# Reshaping a Nanobody Against the Toxin RelE

Our target was RelE, a bacterial toxin from an addiction module.

Target sequence: MRVFKNKWFARWARLEDVTDSALLQTAAEIVAGQVEADLGGCLFKKRLAREGSGKRSGYRVLIGYKKPKAERIVFLYAFAKNVRANISDKEVEALSLVAEAFVAATDAQVSLLLKEGSIVEVQHHE

Starting nanobody, numbered sequentially along its chain: QVQLVESGGGLVQAGGSLRLSCTASGYISGFEIWAWYRQAPGKERELVAAIFFEVLHHYADSVKGRFTISRDNTKNTVSLQMDSLKPEDTAVYYCNAIEWYFFSTRLKDFWGQGTQVTVSS

Modelled complex:
């Protein structure tokens, strides 16, 4: 299984010091069924602990993923609970469309997205 | 200030074709999603087609194989080619653009005013 983050998420993760190792562990938990919410389509919401913060100030991440043939996971969006309580229905709809499109994409389309920088592959740290 | 302007609507007989265009009239950067929605009288607004980046597309089941969404970044324009039109396609069609790659913690969306498409039998 391959794990990706879109350009926005990559920047957010860098600013919030969320490592690729943390994302890989989060992806493994999602595949094991450990999600906060199934938002419909291929979109899921997952809690991500915020180091050094209170439990109520943790992050939520929005992920594109399709059971049972999980060839790809993509991290699409994130927010801190102390900044906003939840995403809007319109944001869920938009993220769901992207999630479905990414899950259904051909290998050629994924390669094009990587080449143009729209997505980045999450890598193990050496 | 950003405005989306639709054009190309009109009256057409069943089986005919129309091409809708949507042009942004202000600076827009970082869009990942352009979409066409439609709303028929007495019904809820529904997604018709969307284009993500420049290579990924989504279509409602009711329009697959008949409608084609395309994007021209040089003209800041998204188009919807509508072929084999049916009376059930009669609606006001709205252009939607969603700003994703901004330095913002929220998605922003923009809507056009709509263009009427009427398909007579």
């Amino acid at each position: 299984m391959r794990v990706f983050k879109n350009k926005w998420f990559a920047r957010w993760a860098r600013l919030e010091d969320v490592t690729d190792s943390a994302l890989l562990q989060t992806a493994a938990e999602i595949v094991a069924g450990q999600v906060e919410a199934d938002l419909g389509g291929c979109l899921f919401k997952k809690r991500l602990a915020r180091e050094g913060s209170g439990k109520r100030s943790g992050y939520r991440v929005l992920i594109g993923y399709k059971k049972p043939k999980a060839e790809r996971i993509v991290f699409l969006y994130a927010f801190a609970k102390n900044v906003r309580a939840n995403i809007s229905d319109k944001e869920v709809e938009a993220l769901s469309l992207v999630a479905e499109a990414f899950v259904a994409a051909t290998d050629a389309q994924v390669s094009l997205l990587l080449k143009e920088g729209s997505i980045v592959e999450v890598q193990h740290h050496e | 200030q950003v405005q989306l302007v639709e054009s190309g609507g009109g009256l057409v007989q069943a089986g005919g074709s129309l091409r809708l265009s949507c042009t942004a009239s202000g600076y827009i950067s970082g869009f990942e999603i352009w979409a066409w929605y439609r709303q028929a009288p007495g019904k809820e607004r529904e997604l018709v087609a969307a284009i993500f980046f420049e290579v990924l597309h989504h279509y409602a089941d009711s329009v697959k194989g008949r409608f084609t969404i395309s994007r021209d970044n040089t003209k800041n324009t998204v188009s919807l080619q509508m072929d084999s039109l049916k009376p059930e396609d009669t609606a006001v069609y709205y252009c939607n653009a969603i700003e994703w790659y901004f330095f913002s913690t929220r998605l922003k969306d923009f809507w056009g005013q709509g263009t009427q498409v009427t398909v007579s039998s």

The structures and binding effects I describe were all computed; they are plausible, but nobody has measured them.

## 1. L56W with W100F

The first mutant carried two changes, with the starting nanobody as the reference. In CDR2, L56W replaced a leucine that packed on the target's Ala101, Gln109 and Leu113. In CDR3, W100F replaced a tryptophan lying against the target's Trp8 and Leu95.

The mutant scored below the reference. Trp56 still met Ala101 and Gln109 and added Ala105, but it lost Leu113. Phe100 kept both of its predecessor's partners. Tryptophan's extra bulk may have suited the site around Leu113 poorly, though the pair can't tell us how to divide the blame.

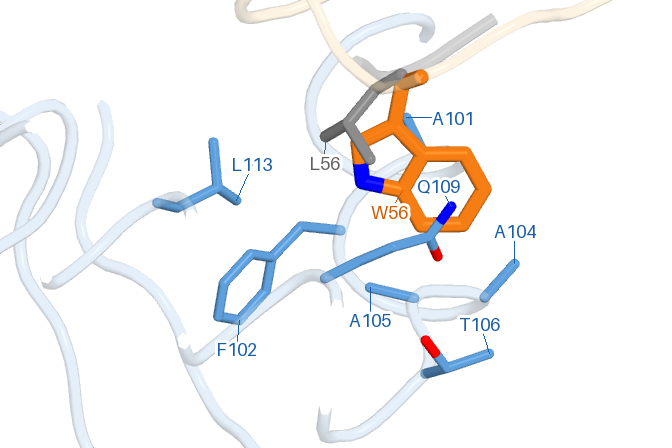
Close-up of L56W, with the old side chain in gray, the new one in orange and target residues including Ala101, Gln109 and Leu113 in blue. These views use one predicted model apiece and draw its polar contacts as dashes; only those that persist from model to model count as bonds in the text.

## 2. E32L

Next came CDR1. Glu32 had no steady contact with the target, and E32L swapped its negative charge for a nonpolar side chain.

This mutant was a better predicted binder, and it became the reference. Leu32 now packed on the target's Val98. Nearby, the binder's Ile33 gained Leu97, while its Phe53 gained Leu76 and Phe102 but gave up Ser118. The likely reason is simple: a nonpolar side chain suits Val98 better than a charged one.

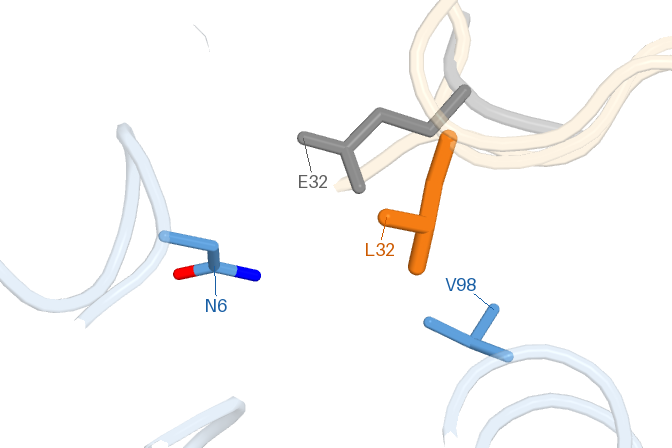
Close-up of E32L beside the target's Asn6 and Val98.

## 3. L107V

In CDR3, Leu107 packed on the target's Glu91 and also held it through a backbone hydrogen bond. L107V kept the side chain nonpolar but made it shorter.

The modelled interface deteriorated badly, so the reference stayed. Oddly, Val107 kept both the packing and the backbone bond to Glu91. The visible losses were elsewhere: the binder's Phe53 no longer met Leu76 or Phe102, and its Arg106 no longer packed on Arg84. The smaller side chain perhaps supported the surrounding loop less well, but the contacts don't fully explain so large a drop.

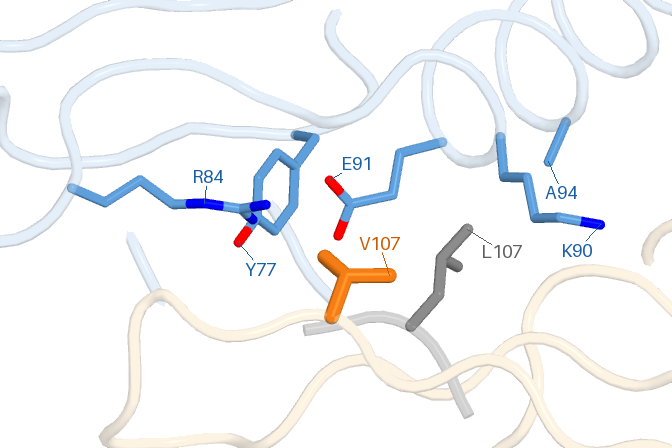
Close-up of L107V, with the target's Tyr77, Arg84, Lys90, Glu91 and Ala94.

## 4. F102R

Phe102, also in CDR3, rested on the target's Arg11 and Leu15. F102R put a positive charge there, facing a residue that was already positive.

What would you expect? The change was computed to be neither favorable nor unfavorable, and the reference was kept. Arg102 sat close to Arg11 with like charge and lost Leu15. Since that poorer match cost nothing noticeable, Phe102 was probably contributing little.

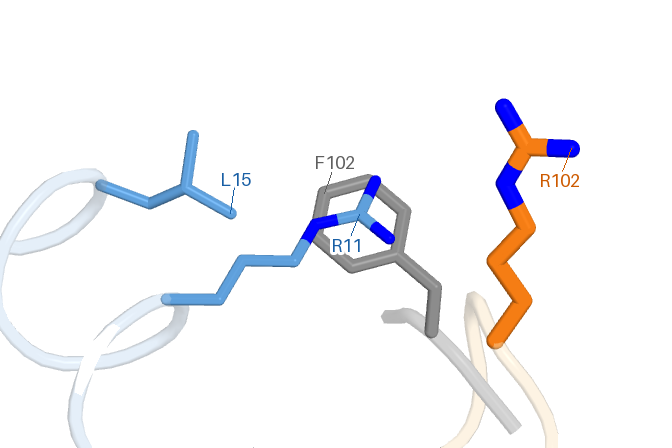
Close-up of F102R near the target's Arg11 and Leu15.

## 5. L56W

Here L56W was made alone. In the current reference, Leu56 packed on the target's Ala101, Ala105, Gln109 and Leu113.

The change was predicted to be very harmful, and the reference held. The model couldn't place Trp56 reliably, so there are no new contacts to interpret. Crowding by the larger side chain is a reasonable suspicion. The result also shows that tryptophan here was predicted to do harm without any help from W100F.

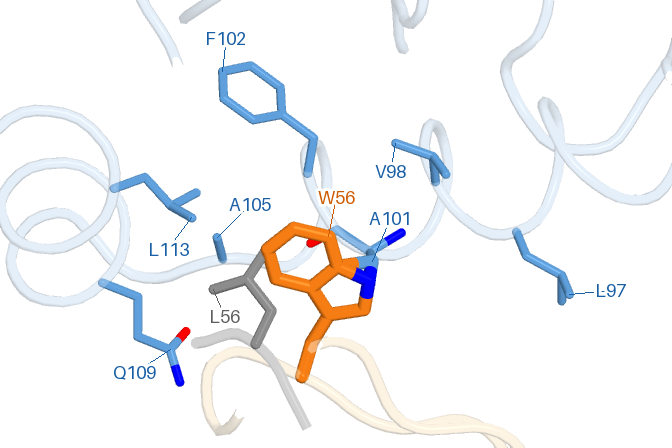
Close-up of L56W, with target residues including Ala101, Ala105, Gln109 and Leu113.

## 6. F52Y with W100K

Two changes again. F52Y, in CDR2, added a hydroxyl group to a ring that packed on the target's Leu97, Val98 and Ala101. W100K, in CDR3, replaced a tryptophan packed on Trp8, Tyr77 and Leu95 with a flexible, positively charged lysine.

Together they scored far below the reference, which remained in place. Tyr52 kept Leu97 and Ala101 but lost Val98; Lys100 kept Trp8 and Tyr77 but lost Leu95. A charged side chain was probably a poor exchange among those largely nonpolar neighbors, although this mutant alone can't separate the two changes.

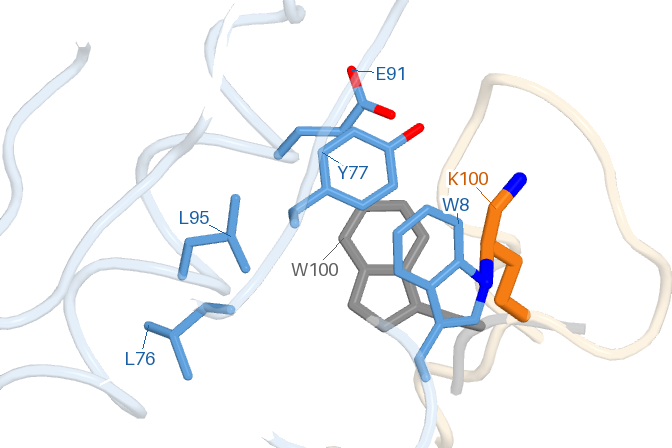
Close-up of W100K, with the target's Trp8, Leu76, Tyr77, Glu91 and Leu95.

## 7. F102L

Back to Phe102 and its partners on the target, Arg11 and Leu15. F102L kept the nonpolar character but removed the aromatic ring.

The mutant scored level with the reference, so nothing was carried forward. Leu102 made only light contact with Trp8 and Arg11. Losing the ring was evidently tolerated in the model, again suggesting that this position carried little of the predicted binding.

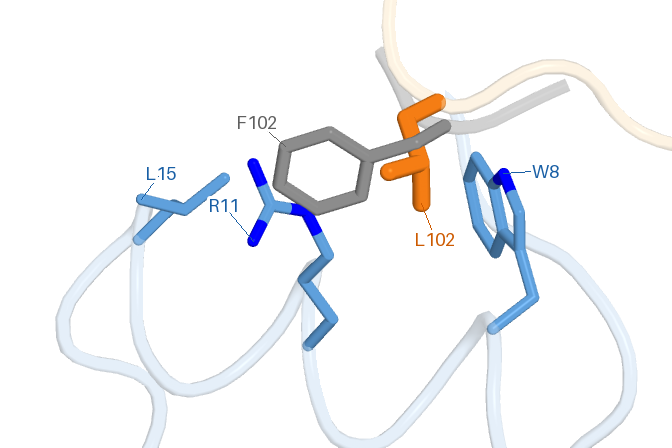
Close-up of F102L, with the target's Trp8, Arg11 and Leu15.

## 8. F53L

Phe53, in CDR2, packed on the target's Leu76, Val98, Phe102 and Leu113, and its backbone bonded to Ser118. F53L offered a smaller nonpolar side chain.

The modelled interface improved, and this mutant became the new reference. Leu53 held on to Val98, Phe102 and the backbone bond to Ser118, but not to Leu76 or Leu113. Next door, the binder's Glu54 gained a hydrogen bond to Ser118. Perhaps the smaller side chain was easier to accommodate, with the new polar contact outweighing the lost packing.

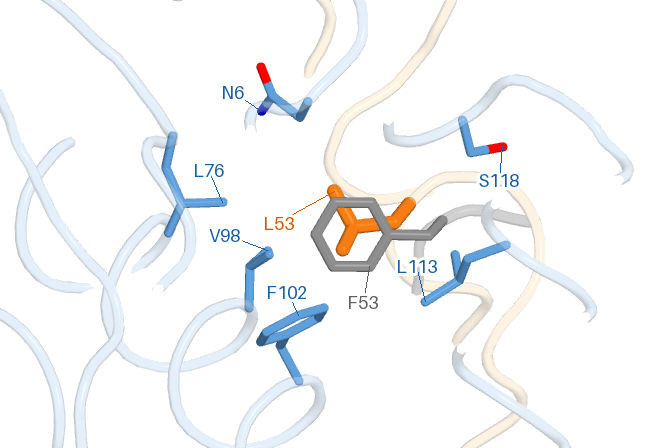
Close-up of F53L, with target residues including Leu76, Val98, Phe102, Leu113 and Ser118.

## 9. F102I with T105I

This mutant changed two CDR3 positions. Phe102 still packed on the target's Arg11 and Leu15. Thr105 packed on Val83, and its backbone bonded to Tyr77 and Arg84. Isoleucine went in at both places.

The pair was predicted to be harmless but no help, and the reference stood. Ile102 kept Arg11 and lost Leu15, while Ile105 preserved every contact threonine had made. That continuity probably explains the quiet result, since a backbone bond need not depend on which side chain is present.

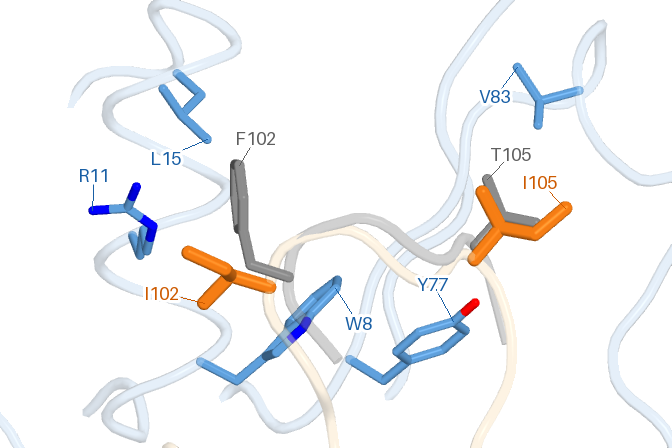
Close-up of T105I and F102I, with the target's Trp8, Arg11, Leu15, Tyr77 and Val83.

## 10. L32F

We returned to CDR1, where Leu32 packed on the target's Val98. L32F exchanged it for a larger, aromatic side chain that was still nonpolar.

It was a much poorer predicted binder than the reference, which was retained. Phe32 actually kept Val98 and added Leu95. What disappeared was the hydrogen bond between the binder's Glu54 and the target's Ser118. That loss may have contributed, but the contacts at position 32 itself don't explain the result.

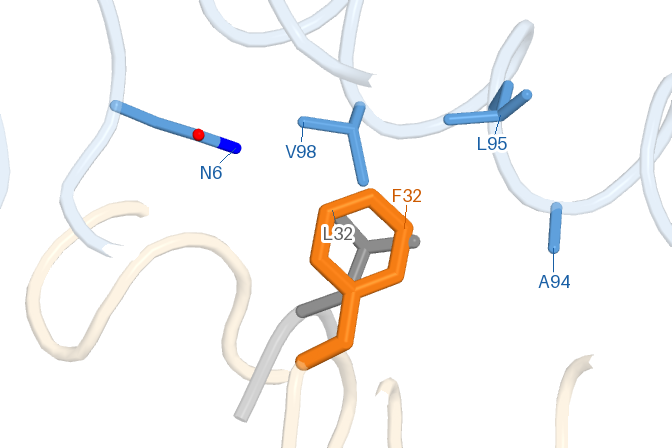
Close-up of L32F, with the target's Asn6, Ala94, Leu95 and Val98.

## 11. T105R

Thr105 packed on the target's Val83, with backbone bonds to Tyr77 and Arg84. T105R introduced a long, positively charged side chain.

The modelled interface neither gained nor lost appreciably, and the reference did not change. Yet the picture looked richer: Arg105 formed a salt bridge with the target's Glu16, packed on Trp8 and kept both backbone bonds, losing only Val83. Opposite charges suit each other, but that benefit was perhaps offset by costs the contacts don't reveal.

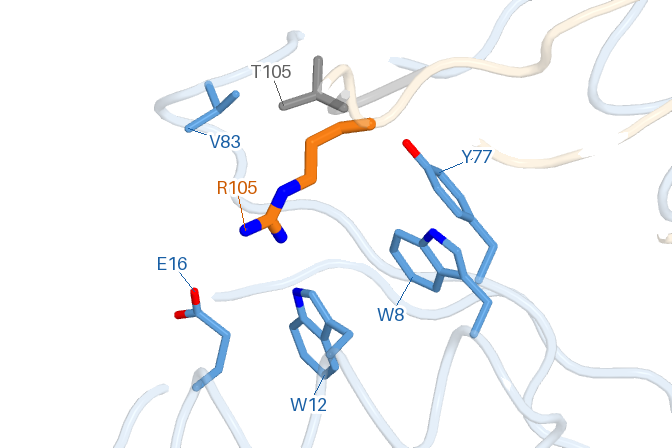
Close-up of T105R, with the target's Trp8, Trp12, Glu16, Tyr77 and Val83.

## 12. F102R

F102R was tried again, now in the reference carrying Leu53. As before, Phe102 packed on the target's Arg11 and Leu15.

The mutant scored about even with the reference, which stayed. Arg102 made only slight contact with Arg11 and none with Leu15, while the binder's Ile98 picked up Ala94. Like charges offer no obvious attraction, so the unchanged score probably reflects how little this position mattered.

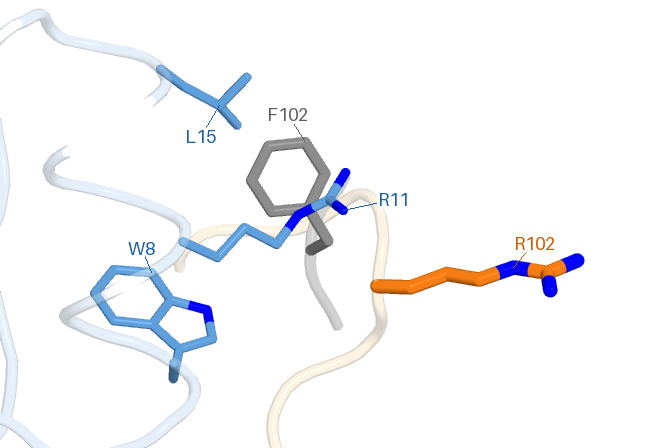
Close-up of F102R in the Leu53 background, with the target's Trp8, Arg11 and Leu15.

## 13. L32W

At position 32, Leu32 still packed on Val98 of the target. L32W brought in the largest aromatic side chain.

This change was predicted to be harmless, without any real gain, so the reference remained. Trp32 left Val98 and packed instead on Trp8, Leu76, Tyr77 and Leu95. The binder's Phe52 took up Val98. These new nonpolar and aromatic contacts likely made up for what leucine had provided.

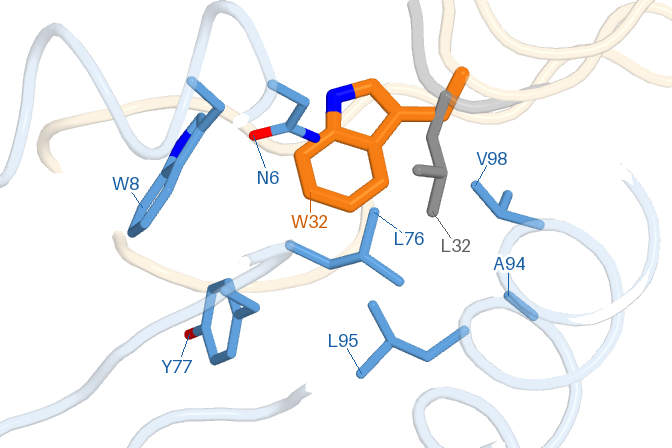
Close-up of L32W, with target residues including Trp8, Leu76, Tyr77, Leu95 and Val98.

## 14. L32R

L32R replaced the same leucine, and its packing on the target's Val98, with a positive charge.

The change was computed to be strongly unfavorable, and the reference was kept. Arg32 found no steady partner. Although the binder's Phe31 moved onto Val98, Glu54 lost its salt bridge with the target's Lys7 and ended up near Glu116, a like charge. A charged side chain was probably poorly matched to the nonpolar surface that leucine had used.

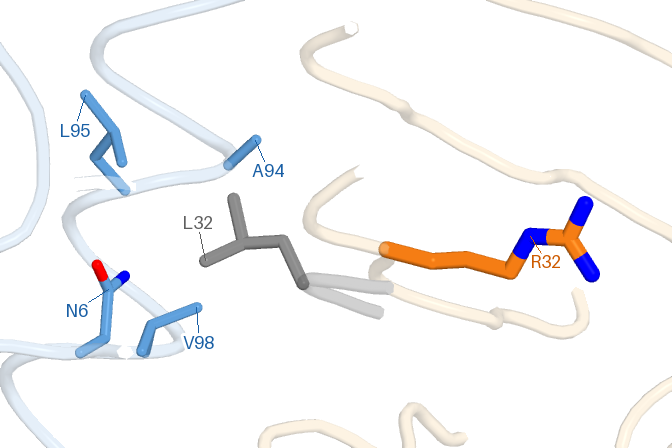
Close-up of L32R, with the target's Asn6, Ala94, Leu95 and Val98.

## 15. L32V

L32V was a gentler change on paper: valine is nonpolar like leucine, only smaller. The contact at stake was again the target's Val98.

Even so, the mutant scored far below the reference, which was not replaced. Val32 made no steady contact. The salt bridge from the binder's Glu54 to Lys7 vanished too, as did packing by Val55 on Glu116 and by Leu56 on Ala105. Valine was probably too short to replace leucine's contact.

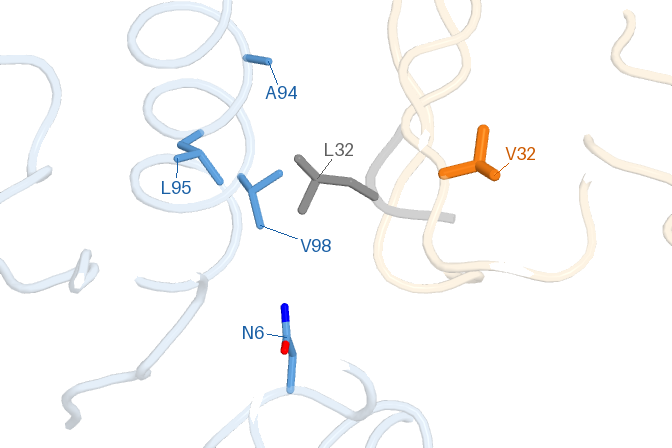
Close-up of L32V, with the target's Asn6, Ala94, Leu95 and Val98.

## 16. L53Y

Leu53 packed on the target's Val98 and Phe102, with a backbone bond to Ser118. L53Y substituted a larger aromatic side chain bearing a hydroxyl group.

The modelled interface deteriorated sharply, leaving the reference as it was. Tyr53 packed on Leu113 and Ser118 instead, and the backbone bond was gone. The binder's Glu54 lost both Lys7 and Ser118. Tyrosine's size and added polarity probably suited this spot less well than compact, nonpolar leucine.

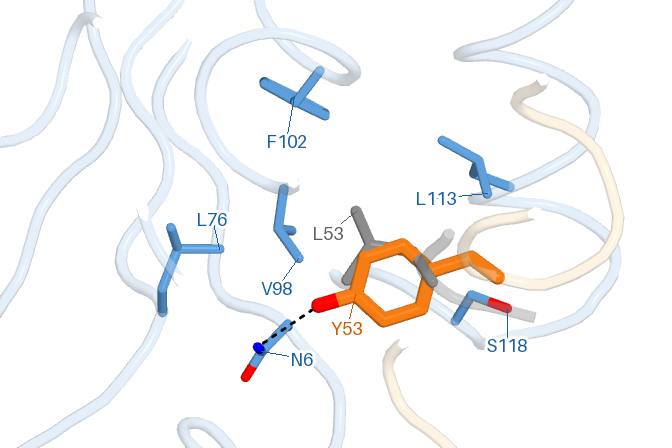
Close-up of L53Y, with target residues including Val98, Phe102, Leu113 and Ser118.

## 17. F52Y with W100I

F52Y came back with a different partner. Phe52 now packed on the target's Leu97 and Ala101, and Trp100 on Trp8. W100I made position 100 smaller but kept it nonpolar.

The pair was a better predicted binder and became the reference. Tyr52 preserved both contacts; Ile100 kept Trp8 and added Tyr77. The binder's Thr105 gained Trp8 but lost its backbone bond to Arg84. Nonpolar isoleucine probably suited the aromatic neighbors better than lysine had, but neither change was tested alone, and the lysine mutant had a different reference.

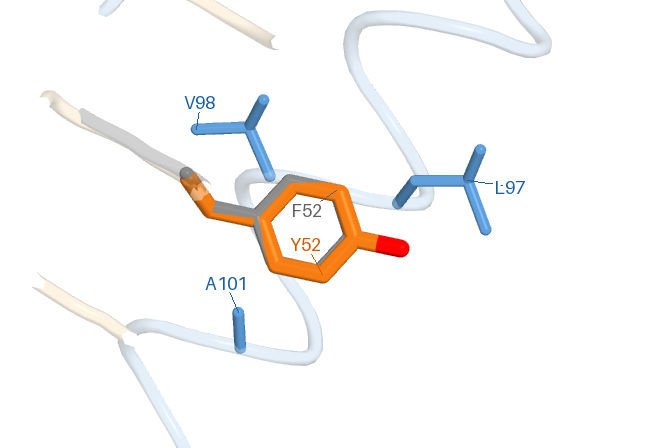
Close-up of F52Y, with the target's Leu97, Val98 and Ala101.

## 18. H58R

His58, at the edge of CDR2, had no steady contact with the target in the current reference. H58R supplied a longer, positively charged side chain.

The mutant scored on a par with the reference, so arginine was not adopted. Its side chain did make a hydrogen bond to the backbone of the target's Ala101 and packed on that residue. The contacts don't show why this brought no gain; perhaps holding a flexible side chain in place cancelled the benefit.

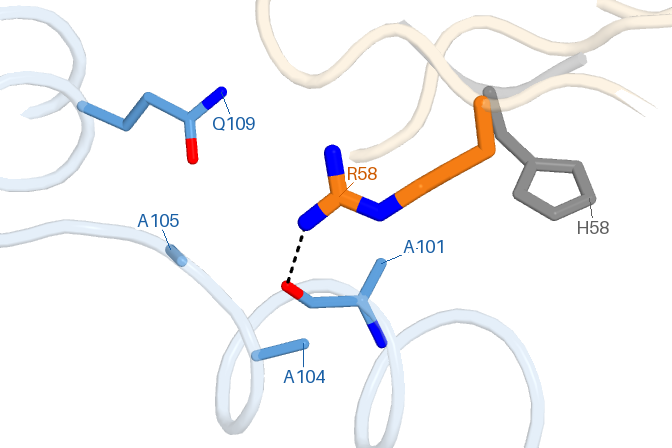
Close-up of H58R, with the target's Ala101, Ala104, Ala105 and Gln109.

## The design we ended with

The best design carried E32L, F52Y, F53L and W100I, and it scored far above the starting nanobody in the predictions.

Final sequence: QVQLVESGGGLVQAGGSLRLSCTASGYISGFLIWAWYRQAPGKERELVAAIYLEVLHHYADSVKGRFTISRDNTKNTVSLQMDSLKPEDTAVYYCNAIEIYFFSTRLKDFWGQGTQVTVSS

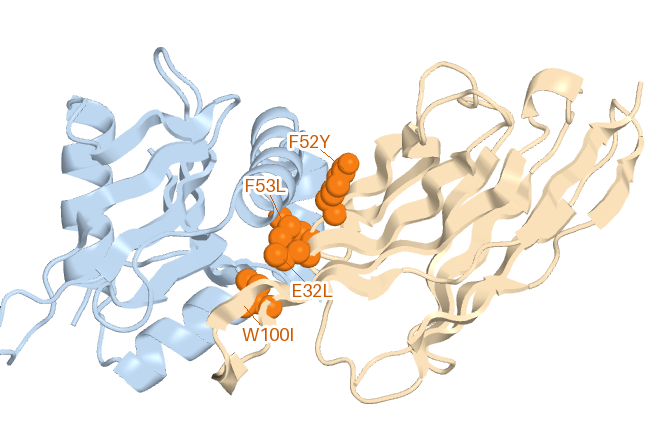
The whole final complex, with the target in pale blue, the binder in pale orange and the side chains that differ from the start as orange spheres.

## What this target wants from a binder

The predictions favor a nonpolar contact surface with a few well-placed polar partners. Position 32 wants leucine, facing Val98. Tryptophan was tolerated, but phenylalanine, valine and arginine were not, so neither size nor greasiness alone is the rule.

In CDR2, position 53 favors leucine over phenylalanine or tyrosine, and leucine at 56 should not become tryptophan. Glu54 is worth keeping near Lys7 and Ser118, although it was never changed directly. Tyrosine at 52 is acceptable in the best design, but its own effect is unknown.

In CDR3, leucine at 107 is favored over valine. Isoleucine at 100 looks suitable beside Trp8 and Tyr77 and lysine looks risky, with the caveat that both were tested alongside F52Y.

Positions 58, 102 and 105 were forgiving: new contacts there, even a salt bridge, brought no predicted gain. Above all, the predictions warn against judging a change by its contacts alone; ask also whether the side chain fits and whether its neighbors keep their partners.